An aspartate in an acidic loop, met by a cluster of binder arginines, marks the binding site on the target, a DUF177 domain-containing protein from Hyphomicrobiales. The site also includes a hydrophobic patch, and the 69-residue starting binder reaches both with its second and third helices. All structures here are computed rather than measured, so every effect on binding is a prediction.

Target sequence: MTAASDALLSRPIAVADVPAAGLEVTVEASEAERAELARCFGTGPIDRLVGSFSLTGTSERIHVTGIVEAGLIQTCVVTLEPFATNMREEVDVTFMSTPALERWRAAFEEPEAGETPAEDEPDEIVGGAVDLGAVTAEFFALGLDPYPRKPGAQFQYEGGDDGKTSPFAVLKNLPRREGQ

Starting binder sequence: MVERLYRRLMRLLNGGGLFSPEKVRYYRRIFRRLRRRFEKAESPTAKPAIIKQMEFPVENLAKDARERQ

Each variant is compared with the parent sequence, meaning the best design so far. Substitutions are always in the binder.

## Variant 1: F56→L and P57→D

In helix 3, F56 rests against target C40, F41 and G42, and P57 against F41. The double substitution looks like a step backward in predicted binding. No reliable bound pose emerges, but a carboxylate beside the F41 ring is a plausible cost, since burying a charge strips it of water.

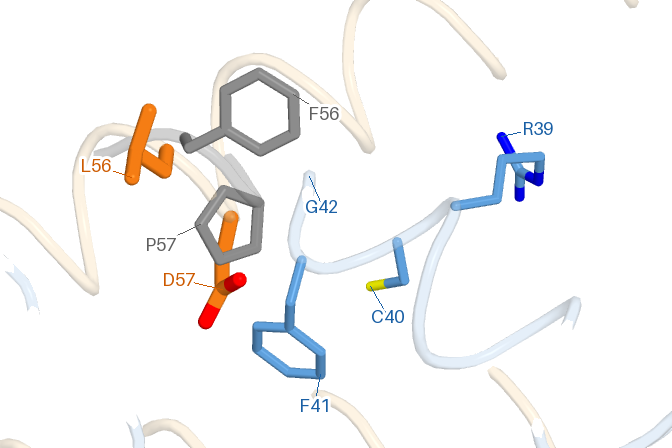
F56→L and P57→D laid onto the parent pose, with old side chains gray, new ones orange and target R39, C40, F41 and G42 blue. In every panel, a dashed line is a polar contact in that particular model; the text goes by what most predictions agree on, which may be fewer bonds.

## Variant 2: K23→E and R32→K

In helix 2, K23 lies near the like charge of target R39, while R32 forms a salt bridge with the loop aspartate, target D123. The predicted interaction suffers. The binder cannot be placed with confidence, so it is unclear why removing an apparent repulsion brings no net benefit.

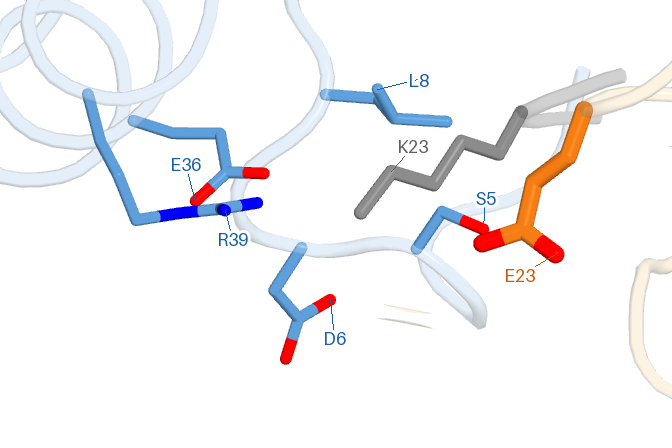
K23→E with target D6, L8, E36 and R39.

## Variant 3: R32→N and K40→Q

R32 and K40 pair with target D123 and D120, respectively. Once both become neutral amides, the binder is expected to grip more loosely than the parent sequence. Its pose is uncertain, though reduced attraction to the acidic loop is a likely cause.

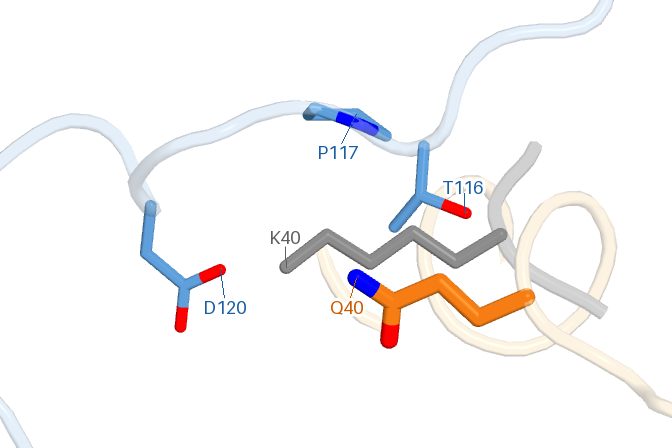
K40→Q with target T116, P117 and D120.

## Variant 4: R32→L and R37→E

R32 pairs with target D123, while R37 bridges to target E89, lies against L142 and hydrogen-bonds to its backbone. With these substitutions, the binder is predicted to bind worse. There is no dependable structure to inspect, but both salt bridges are forfeited, and E37 may repel E89.

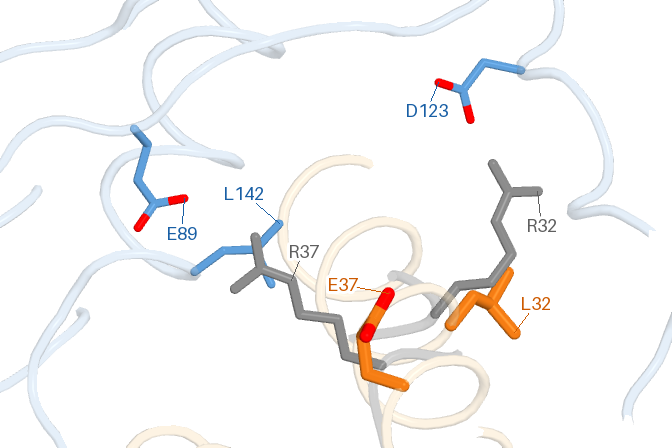
R32→L and R37→E with target E89, D123 and L142.

## Variant 5: Y27→G and E39→F

Y27 leans on target C40, and E39, farther along helix 2, only grazes target T116. Predicted binding decreases, and the complex has no well-defined arrangement. Glycine removes a packing side chain and may destabilize the helix, although its effect cannot be separated from that of F39.

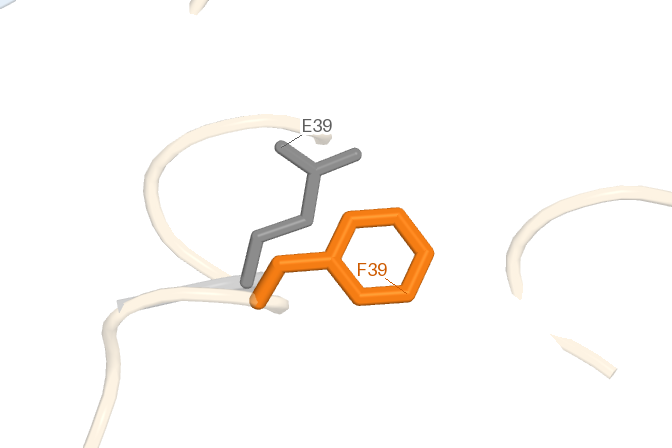
E39→F laid onto the parent pose, with no target residue near enough to draw.

## Variant 6: R29→K and E39→T

R29 in helix 2 lies against target F95 and forms salt bridges with D123 and E138, whereas E39 is peripheral, near T116. This variant looks like a setback in the predictions and yields no trustworthy pose. Lysine keeps the charge, but may not span the acids as arginine's broad guanidinium group does.

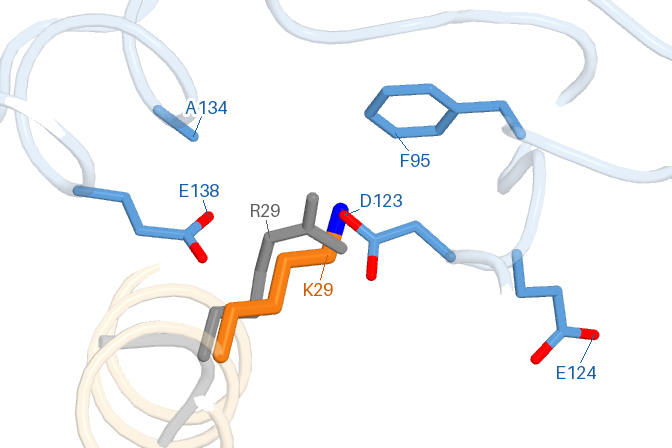
R29→K with target F95, D123 and E138.

## Variant 7: Y26→V and P48→E

Y26 in helix 2 contacts target L8, A134 and A137 and hydrogen-bonds to the L9 backbone. P48 in helix 3 just brushes target Y147. The predicted interaction benefits greatly, and this variant becomes the parent sequence.

V26 retains L8 and A134, while E48 remains marginal. Binder S20 gains contacts with target A3 and D6, and K23 now pairs with D6, although Y27 leaves C40. A compact valine may let the target's N-terminal segment settle against the binder, but a contribution from E48 cannot be excluded.

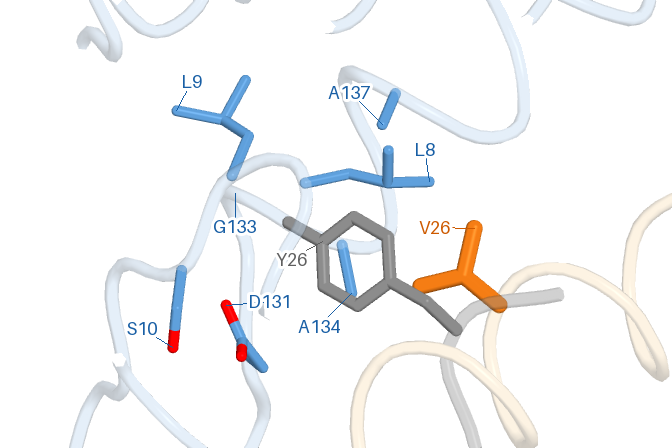
Y26→V with target L8, L9, A134 and A137.

## Variant 8: V26→Y and I30→Y

V26 sits on target L8 and A134, and I30, a helical turn away, on F41, E138 and A141. Once both are tyrosine, the modelled grip is far looser, with no credible pose. The rings probably overcrowd a closely fitted surface, consistent with the earlier gain when Y26 was replaced.

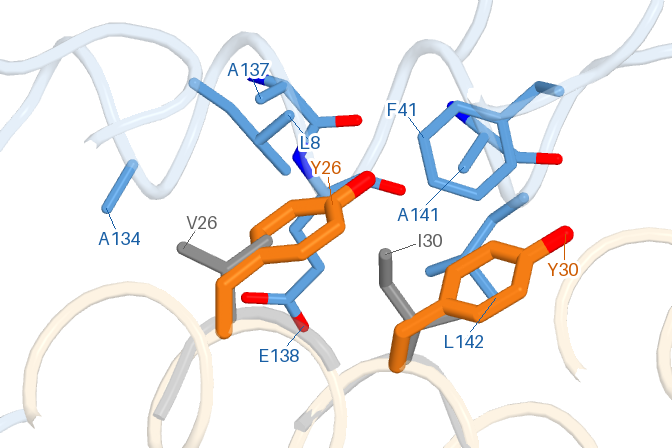
V26→Y and I30→Y laid onto the parent pose, with target L8, F41, A134, E138 and A141.

## Variant 9: E22→Y and R29→L

E22 in helix 2 scarcely reaches target A3, while R29 lies against D123 and E138. With both replaced, the binder is predicted to bind far worse, and its placement is unresolved. Losing a positive charge between target acids is a likely cost, to which Y22 may add.

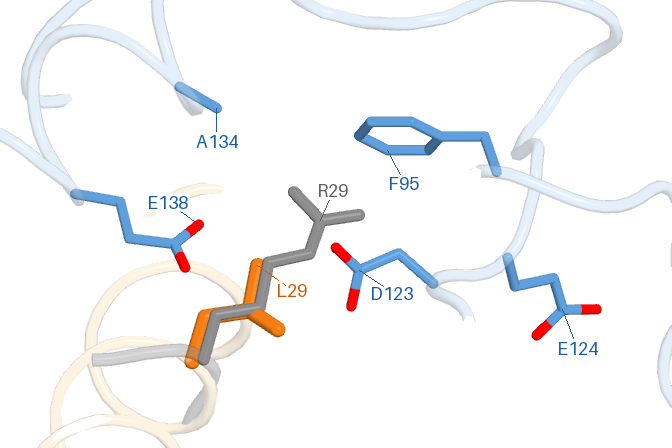
R29→L laid onto the parent pose, with target D123, E124 and E138.

## Variant 10: R32→K and K52→N

R32 pairs with target D123, and K52 in helix 3 rests on target P146 and Y147. Predicted binding is essentially unchanged, so the parent sequence stays.

K32 keeps the salt bridge and adds hydrogen bonds to the backbone of target E121 and P122. N52 preserves the packing and hydrogen-bonds to Y147. Each seems able to cover its predecessor's role, which hints that K23→E was the liability in variant 2, albeit in a different parent.

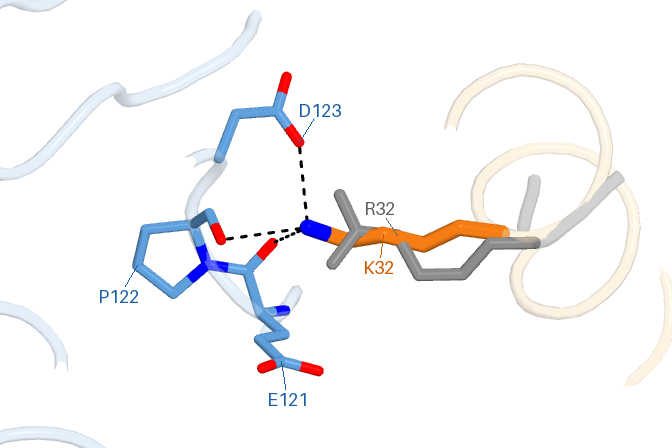
R32→K with target E121, P122 and D123.

## Variant 11: R29→L and K52→Q

R29 contacts target D123 and E138, and K52 contacts P146 and Y147. The computed result is a step backward. L29 keeps only E138, and Q52 only Y147. Either loss could matter, but every variant replacing R29 has fared worse, suggesting that this acidic spot prefers arginine.

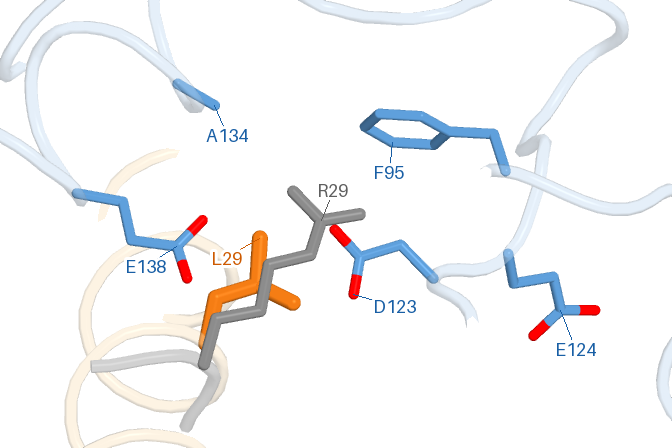
R29→L with target F95, D123 and E138.

## Variant 12: R36→Y and R37→Y

In helix 2, R36 forms a salt bridge with target D120, and R37 engages E89 and L142. The modelled interaction suffers. Y36 lies along the acidic loop, hydrogen-bonding to the backbone of P117 and D120, but Y37 finds no lasting partner. The new contacts apparently fail to repay the lost charge pairs.

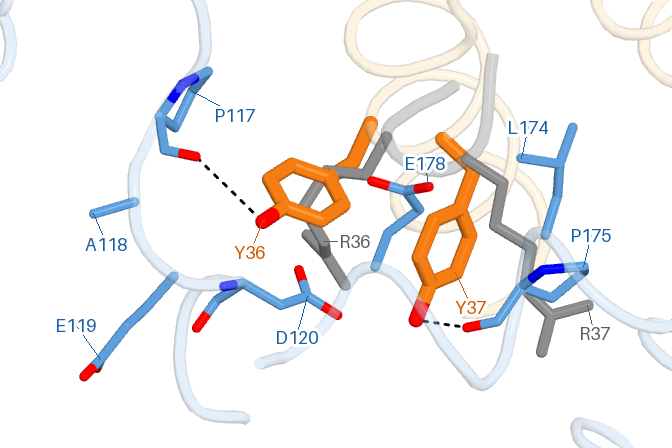
R36→Y and R37→Y with target P117, E119 and D120.

## Variant 13: K23→R and P57→L

K23 pairs with target D6 and touches L8, close to R39, while P57 rests on target F41. Once these substitutions are made, the binder is expected to grip more tightly, and both are carried into the new parent sequence.

R23 bridges to both D6 and E36 and hydrogen-bonds to the D6 backbone, though R39 remains near. L57 stays on F41. Along helix 3, F56 trades target C40 for P146, N60 bonds to the F41 backbone, and E67 pairs with R39. Arginine's reach and a more regular helix without proline may both contribute.

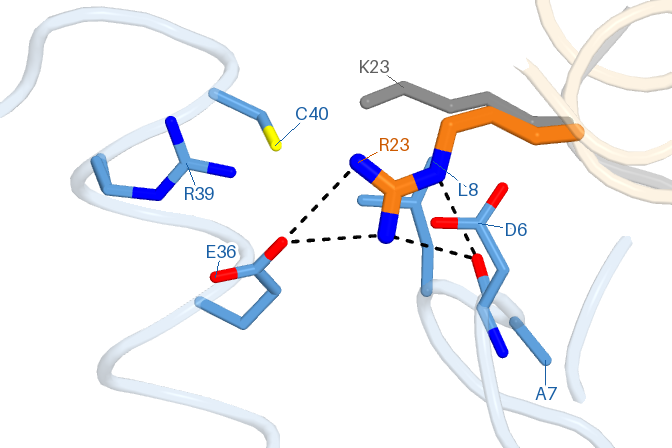
K23→R with target D6, L8, E36 and R39.

## Variant 14: V26→M and F56→I

V26 touches target L8 and A134, and F56 touches P146. With this pair, the binder is predicted to bind about equally well, and the parent sequence is retained. M26 reaches L8, F41 and E138, I56 keeps P146, and binder Y27 loses F41. Gains and losses may cancel, with flexible methionine fitting where a rigid ring seems awkward.

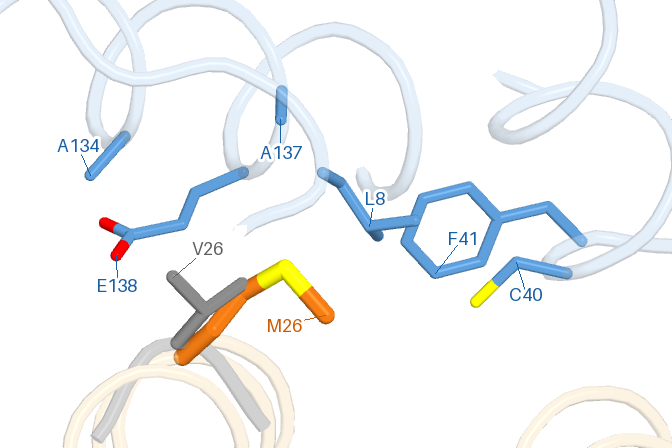
V26→M with target L8, F41, A134 and E138.

## Variant 15: L34→W and E39→N

L34 in helix 2 sits against target L142, while E39 skims T116 and P117. Predicted affinity decreases. W34 still meets L142 and N39 stays peripheral, but binder R36 loses its packing against P117, and F56 leaves P146. The bulky indole may shift the binder, at a cost that new salt bridges from R29 do not offset.

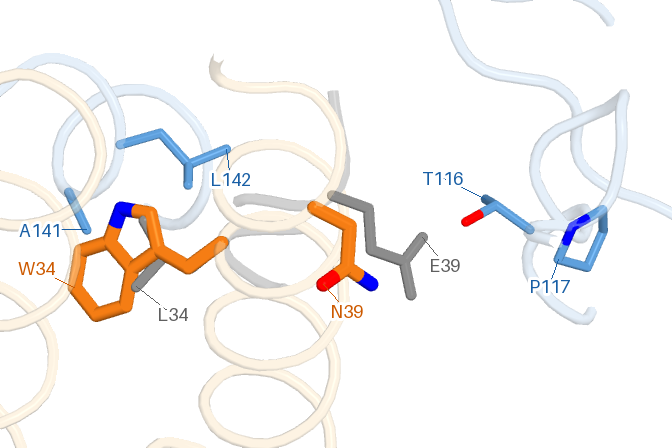
L34→W and E39→N with target T116, P117, A141 and L142.

## Variant 16: M10→E and V26→M

M10 in helix 1 has no persistent target contact, and V26 lies on target L8 and A134. This variant looks like a loss in predicted binding. M26 makes the same contacts as in variant 14, and E10 stays off the interface. Binder R23 loses its bridge to target E36, Y27 leaves F41, and K52 leaves P146. Contacts at the substituted positions do not explain the decline; E10 might disturb the binder's own fold.

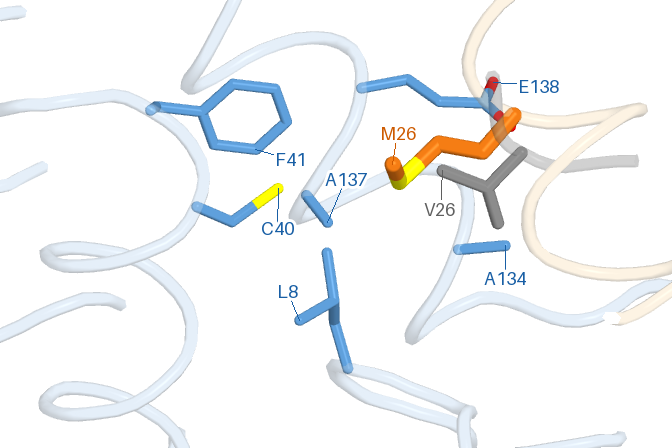
V26→M with target L8, C40, F41, A134 and E138.

## The best design and what the target favors

Variant 13 is the best overall, with far better predicted binding than the start. It carries K23→R, Y26→V, P48→E and P57→L.

Final binder sequence: MVERLYRRLMRLLNGGGLFSPERVRVYRRIFRRLRRRFEKAESPTAKEAIIKQMEFLVENLAKDARERQ

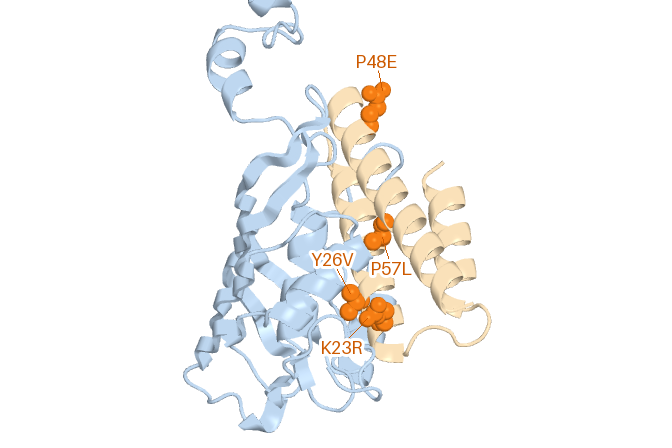
The final complex, with the target pale blue, the binder pale orange and side chains that differ from the start as orange spheres.

The predictions favor a positively charged helix 2 facing the target's acids: R23 at D6 and E36, R29 and R33 at D123 and E138, R36 at D120, and R37 at E89. Binder position 32 appears to accept arginine or lysine.

For the hydrophobic patch, they favor modest aliphatic side chains, with binder V26 on target L8 and A134, I30 and L57 on F41, and L34 on L142. In helix 3, Q53 and N60 supply hydrogen bonds to the target backbone, and D64 and E67 pair with target R39, though none of these was varied. Asparagine at 52 and isoleucine at 56 seem tolerated.

Because substitutions came in pairs, preferences at single positions remain inferences. The predictions argue against bulky aromatics at binder positions 26, 30 and 34, acids at 10, 23, 37 and 57, glycine at 27, and stripping positive charge from the face that meets the acidic loop.